# Side-chain recognition between a minibinder and a DUF1488 protein

The target is a DUF1488 domain-containing protein from Burkholderiaceae, and the sequence used may represent a single domain of it.

Target sequence: MQINFPKEVPEYSGRELTLAFPAMVDGERVECMITAEALEDHFGAASPRIEDMLGAFSTHRERIEAATRRLLSETGAQCVVLRSGYVRFYEANWRA

The starting design is a helical minibinder of 84 residues.

Starting binder sequence: SNFNFNYNLPSMNRKELKAAEKELIEEIKSVLAELKGEPEIQAKFSKRIIKALQLPLREMVQALIPILEELRKIAEELERRAAQ

Here is the predicted structure of the unmutated complex.
């Protein structure tokens, strides 16, 4: 499974409180999302305001993409949501 | 660890649910570490855990509770068998 992340500006959703960003999985475009809660809990967002979410994403993009790469490879899902609990679990135990 | 969760899920607010999430995830990680010699159990529960972690907060907490309970029973049974 070959996964890469185009360096596009994420798309904000105020309704869902997410940022959407693309991945290319074996040449197919897959929508990925990260929640405001995950950005606040793990990536330094001060609030769910768009400027704080985008700032946190920009600053920590490599870490977010790494966590998303793992989630994509584990689920094979066409649409994934990176939530705070997964990020907490991802730093986790299964490597021990 | 003497983990004893007494959750009233329908009445829990967001702050309580987030605290429950953190506690449940840490306990699950701890029990999985005790079971690292059981790769089939690890793989089976990993799939359930990842699926649960995709759910919204309240639903995720609801799904993690029975996962932790089942994992603890397995760990206790394996420890009991090793003592015999």
């Amino acid at each position: 499974m070959q996964i890469n992340f185009p360096k596009e500006v994420p798309e904000y959703s105020g309704r869902e409180l997410t940022l959407a960003f693309p991945a290319m999985v074996d040449g197919e475009r897959v929508e990925c999302m990260i929640t405001a809660e995950a950005l606040e809990d793990h990536f330094g967002a001060a609030s769910p305001r768009i400027e704080d979410m985008l700032g946190a994403f920009s600053t920590h993009r490599e870490r977010i993409e790494a966590a998303t790469r793992r989630l994509l490879s584990e689920t094979g899902a066409q649409c994934v949501v990176l939530r705070s609990g997964y990020v907490r679990f991802y730093e986790a135990n299964w490597r021990a | 660890s003497n983990f004893n969760f007494n959750y009233n899920l329908p009445s829990m607010n967001r702050k309580e649910l987030k605290a429950a999430e953190k506690e449940l995830i840490e306990e699950i990680k701890s029990v999985l570490a005790e079971l690292k010699g059981e790769p089939e159990i690890q793989a089976k529960f990993s799939k359930r855990i990842i699926k649960a972690l995709q759910l919204p907060l309240r639903e995720m907490v609801q799904a993690l509770i029975p996962i932790l309970e089942e994992l603890r029973k397995i760990a206790e049974e394996l420890e009991r068998r090793a003592a015999q």

The site centers on a target helix bearing Gly85, Tyr86, Arg88 and Phe89. Around it lie the loop residue Arg83, a helix carrying Leu71 and Glu74, and an acidic patch formed by Glu37 and Asp41. The binder's first helix runs from the acidic patch to Phe89, while its second meets Phe89, Tyr86, Leu71 and Glu74.

All structures here are computed, and so is every verdict on whether a replacement strengthens, weakens or maintains binding. Each mutant is made from the best design so far, called the template, and compared with it. Replacements always refer to binder positions.

1. I49L makes the modelled interface deteriorate. Ile49, in the binder's second helix, rests against the target's Phe89, and leucine does the same. The contacts therefore leave the loss unexplained, although moving the branch point of the side chain may make for a poorer fit against the ring.

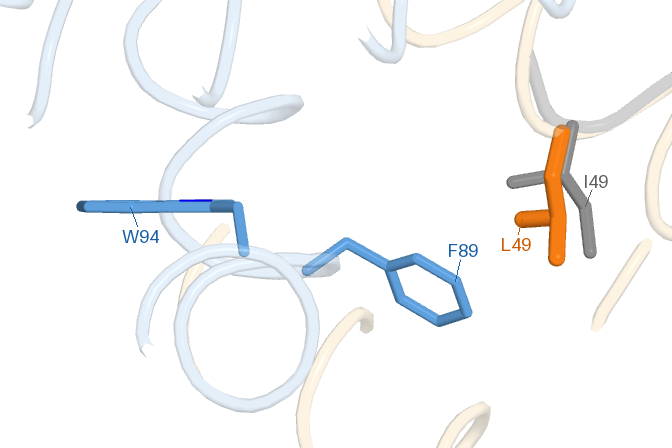
The I49L replacement beside target Phe89 and Trp94, with the old side chain in gray, the new one in orange and target residues in blue. These views use one predicted model apiece and draw its polar contacts as dashes; the text follows the consensus of the predictions, so the two can differ.

2. With L53I, the modelled interface deteriorates sharply. Leu53, a turn further along the second helix, lies across the target's Gly85, Tyr86 and Phe89. The mutant cannot be placed reliably on the target, so its contacts are unknown. Glycine leaves room for a neighboring side chain to approach the helix closely, and leucine plausibly fills that space in a way its isomer cannot.

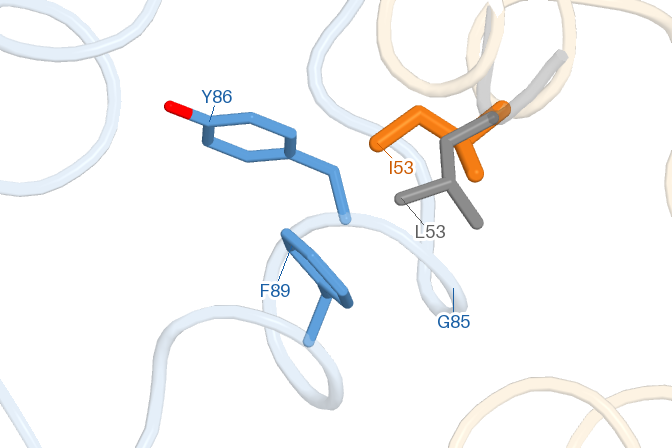
The L53I replacement with target Gly85, Tyr86 and Phe89.

3. S30N leaves the modelled interface essentially unchanged. Ser30, in the binder's first helix, only grazes the target's Asn93, and asparagine finds no lasting partner. Exchanging small polar residues at this margin seems to matter little.

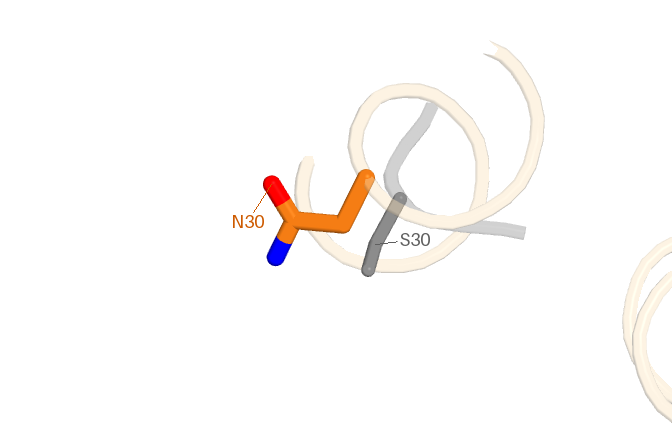
The S30N replacement, with no target residue near enough to be drawn.

4. Under R14H, the modelled interface holds steady. Arg14 of the first helix forms a salt bridge with the target's Glu37, which histidine exchanges for a hydrogen bond. Elsewhere, binder Ile50 gains contact with target Tyr86. A full positive charge appears unnecessary at position 14.

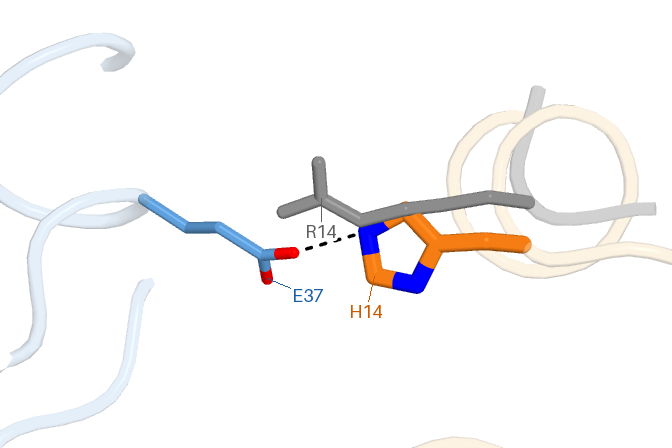
The R14H replacement beside target Glu37.

5. The modelled interface deteriorates with K18M. Lys18, in the first helix, lies against the target's Glu37 and forms salt bridges with both Glu37 and Asp41. Methionine is similarly long and still touches Glu37, but it is uncharged. The likely cost is leaving the acidic patch without this well-placed counter-charge.

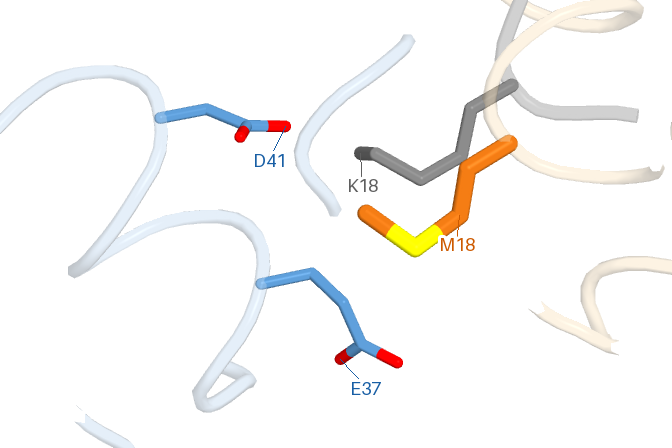
The K18M replacement with target Glu37 and Asp41.

6. L53S causes the modelled interface to deteriorate. Serine retains leucine's contact with the target's Tyr86 but no longer reaches Gly85 or Phe89. Binder Gln54 gains a hydrogen bond to the backbone of target Val81, and binder Met60 settles against Gly85. These adjustments apparently fall short of replacing a large nonpolar group at the center of the site.

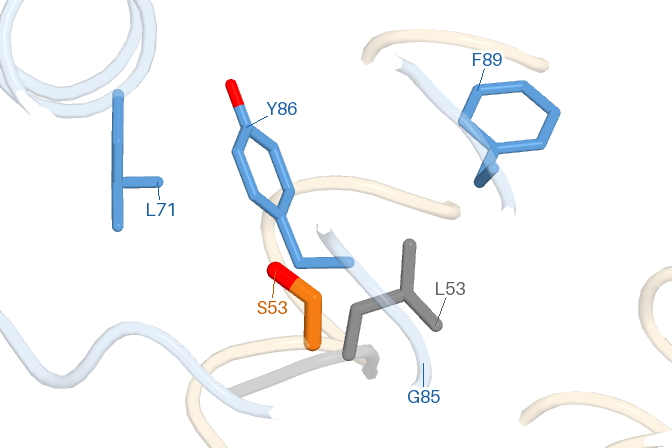
The L53S replacement among target Leu71, Gly85, Tyr86 and Phe89.

7. R14S has no appreciable effect on the modelled interface. Serine gives up the salt bridge to the target's Glu37 and makes no persistent contact in its place. Together with the histidine mutant, this suggests that the Arg14 ion pair contributes little, perhaps because binder Lys18 already serves the same glutamate.

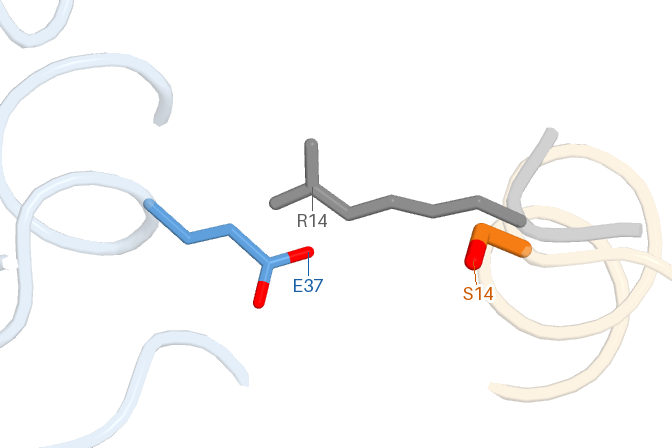
The R14S replacement near target Glu37.

8. On introducing L53A, the modelled interface deteriorates severely. A methyl group is too short to span the target's Gly85, Tyr86 and Phe89 as leucine does, and no trustworthy binding arrangement emerges. The isoleucine, serine and alanine mutants together imply that position 53 needs both the bulk and the shape of leucine. Why serine is the least damaging remains unclear.

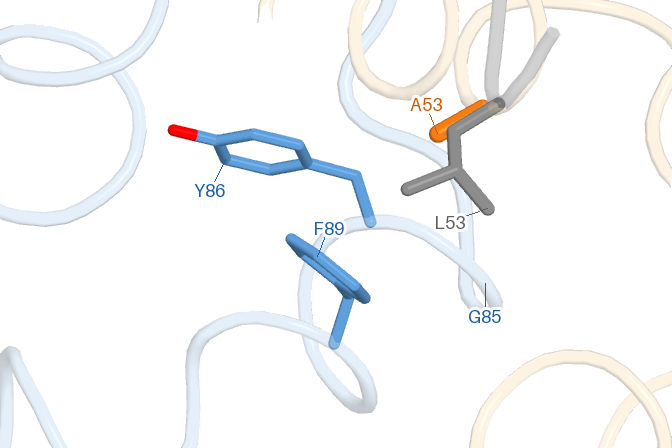
The L53A replacement with target Gly85, Tyr86 and Phe89.

9. I50K yields a modelled interface that deteriorates relative to the template. Ile50, in the second helix, leans on the target's Glu74. Lysine keeps that contact and adds a salt bridge, so the contacts alone do not account for the result. Target Leu71, Tyr86 and Tyr90 are nearby, and shedding water from a charged group among them may cost more than the ion pair returns.

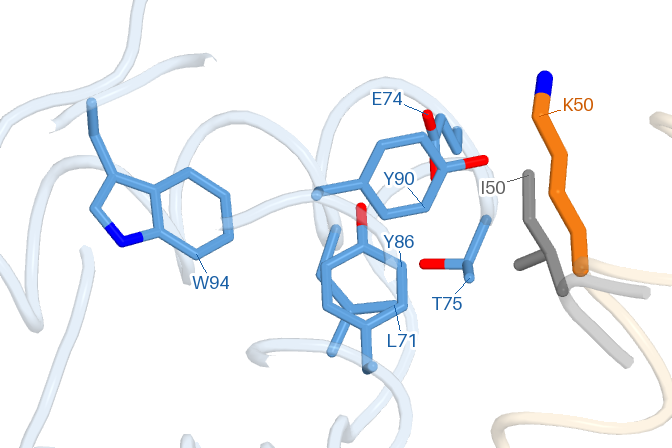
The I50K replacement among target Leu71, Glu74, Thr75, Tyr86 and Tyr90.

10. After E69K, the modelled interface is much as before. Position 69 lies in the binder's third helix, where neither glutamate nor lysine engages the target consistently. The charge reversal is probably too remote from the site to register.

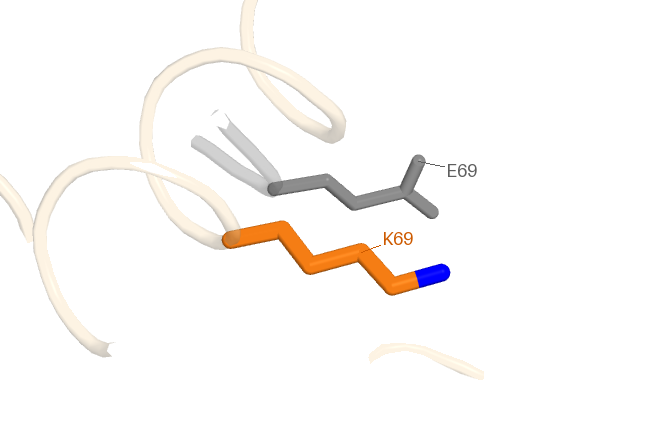
The E69K replacement, with no target residue within drawing range.

11. With S46I, the modelled interface improves greatly, and this mutant becomes the template. Ser46, in the second helix, has no stable contact with the target, whereas isoleucine brushes the target's Phe89 and Tyr90. Binder Ile50 also comes to rest on target Tyr86, although that happened in R14H without benefit. Such light contacts hardly explain so large a gain. Isoleucine may extend the nonpolar face formed by binder Ile49, Ile50 and Leu53, or help to steady their helix.

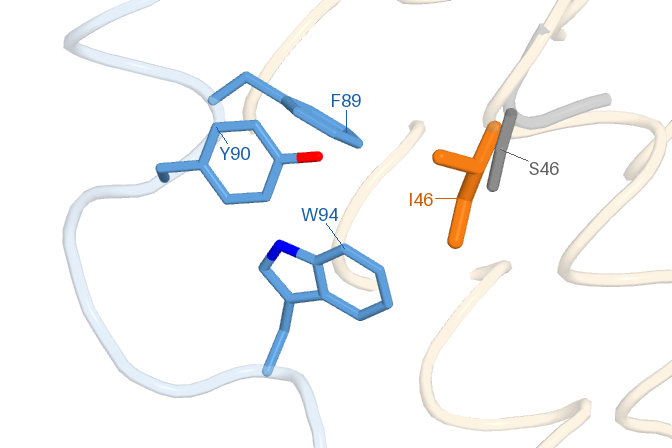
The S46I replacement beside target Phe89, Tyr90 and Trp94.

12. K22R neither improves the modelled interface nor makes it deteriorate. Lys22 of the first helix lies along the target's Arg88. Arginine does likewise, while bringing its positive charge close to that of Arg88. Any repulsion seems mild, possibly because these flexible side chains remain partly in water.

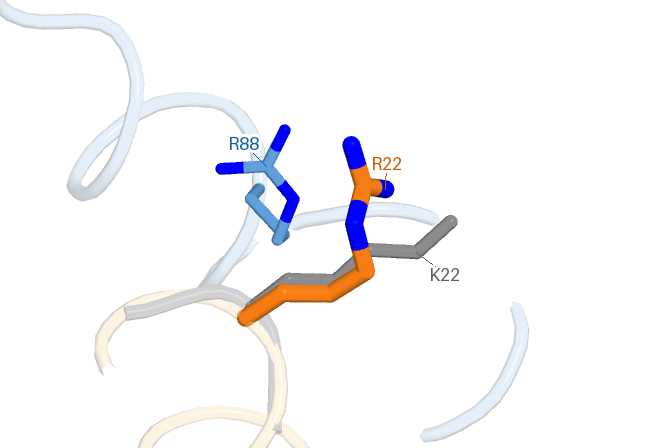
The K22R replacement next to target Arg88.

13. The modelled interface stays about level with I50A. In the current template, Ile50 touches the target's Glu74 and Tyr86, and alanine keeps only Tyr86. Binder Ile46 takes up the contact with Glu74, while binder Lys29 and Gln54 reach target Ala92 and Val80, respectively. Meanwhile, binder Lys18 loses its salt bridge to Asp41, and Lys29 its hydrogen bond to the Arg88 backbone. Gains and losses may cancel, and position 50 appears to accept a small nonpolar residue, at least with Ile46 present.

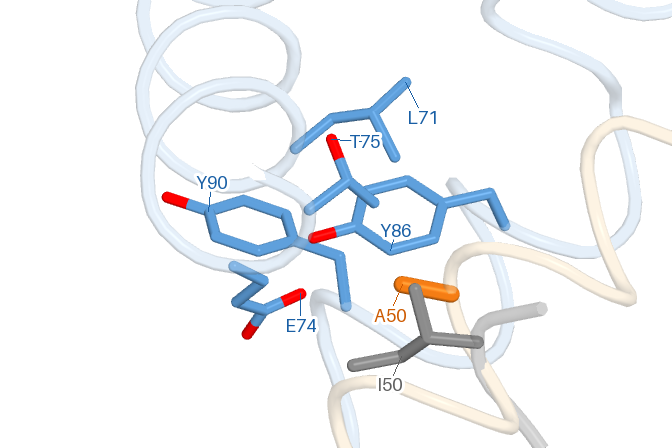
The I50A replacement among target Leu71, Glu74, Thr75, Tyr86 and Tyr90.

14. K29R makes the modelled interface deteriorate. In the template, Lys29 of the first helix donates a hydrogen bond to the backbone of target Arg88 and lies against Phe89 and Trp94. Arginine touches Phe89 and Ala92 but lacks the hydrogen bond and the Trp94 contact. Since I50A loses the same bond without net harm, the cause may be the overall fit of the broader guanidinium group.

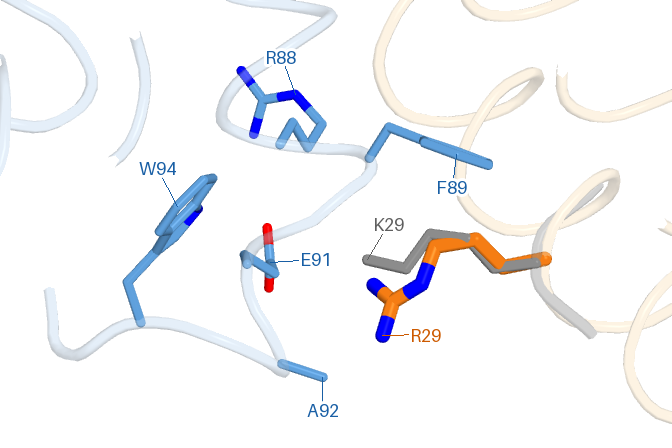
The K29R replacement with target Arg88, Phe89, Ala92 and Trp94.

15. With I49F, the modelled interface deteriorates markedly. Ile49 sits against the target's Phe89, but the model gives no dependable placement for the mutant. Aromatic rings can pair favorably, yet there may be no room for another here. As leucine also does worse, the position seems to select for the shape of isoleucine.

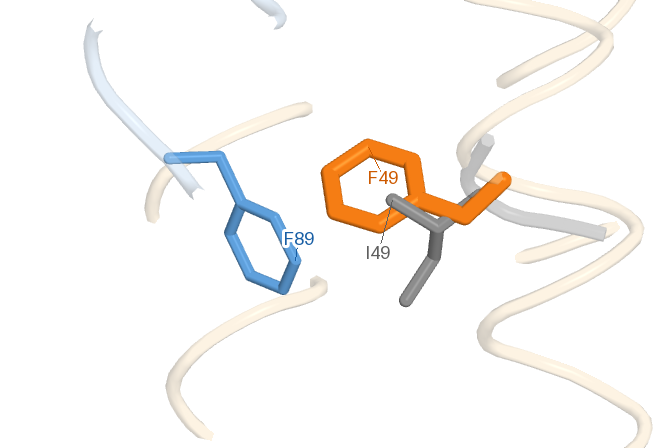
The I49F replacement beside target Phe89.

16. I46P causes the modelled interface to deteriorate steeply. The light contacts of Ile46 with the target's Phe89 and Tyr90 disappear, and proline makes no lasting ones of its own. It also lacks the amide hydrogen used in helical hydrogen bonding, so it may disturb the second helix as well as shrink its nonpolar face.

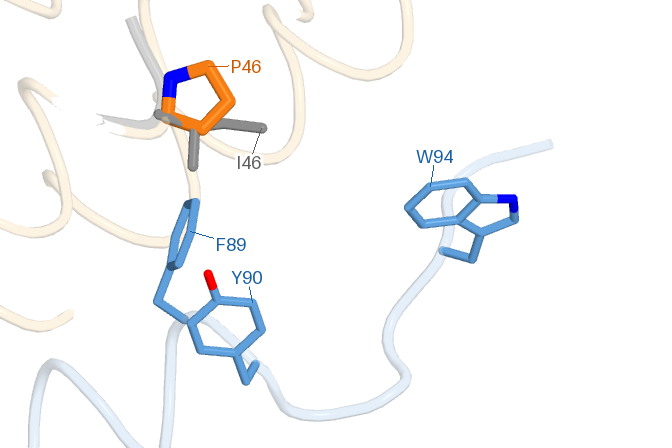
The I46P replacement near target Phe89, Tyr90 and Trp94.

17. Under M60Q, the modelled interface improves, and the replacement is kept. Met60, in the third helix, has no consistent partner on the target, while glutamine lightly touches the target's Arg83 and Gly85. An amide may suit this polar edge better than a thioether does, but no hydrogen bond from it is evident, and the explanation is tentative.

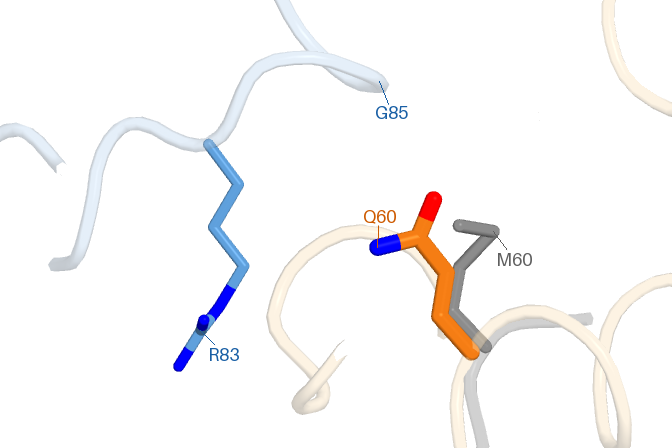
The M60Q replacement beside target Arg83 and Gly85.

The best design overall is S46I+M60Q. Its modelled interface improves greatly on that of the starting design, and its placement on the target is predicted with confidence.

Final binder sequence: SNFNFNYNLPSMNRKELKAAEKELIEEIKSVLAELKGEPEIQAKFIKRIIKALQLPLREQVQALIPILEELRKIAEELERRAAQ

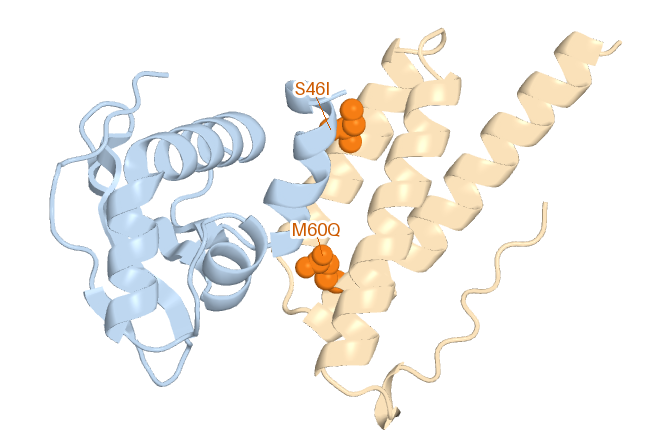
The whole final complex, with the target in pale blue, the binder in pale orange and the side chains that differ from the start as orange spheres.

The predictions favor a closely fitted aliphatic surface over the target's Gly85, Tyr86 and Phe89. Binder Leu53 and Ile49 carry this surface and are preferred to every alternative tried, while isoleucine at position 46 extends it toward Tyr90. Position 50 accepts isoleucine or alanine. Binder Ile25 and Leu32 also meet Phe89, but they were not varied.

Around this center, the predictions favor Lys18 facing the target's Glu37 and Asp41, Lys29 near the Arg88 backbone and Phe89, and Gln60 near Arg83. In the final model, binder Glu21 pairs with Arg88, and the backbones of binder Gln54 and Leu55 form hydrogen bonds with Arg83, though none of these residues was tested. Binder positions 14, 22, 30 and 69 tolerate the replacements tried.

The changes predicted to weaken binding, and so best avoided, are shrinking or reshaping Leu53, reshaping or enlarging Ile49, placing proline at 46 or lysine at 50, removing the charge at 18, and substituting arginine at 29.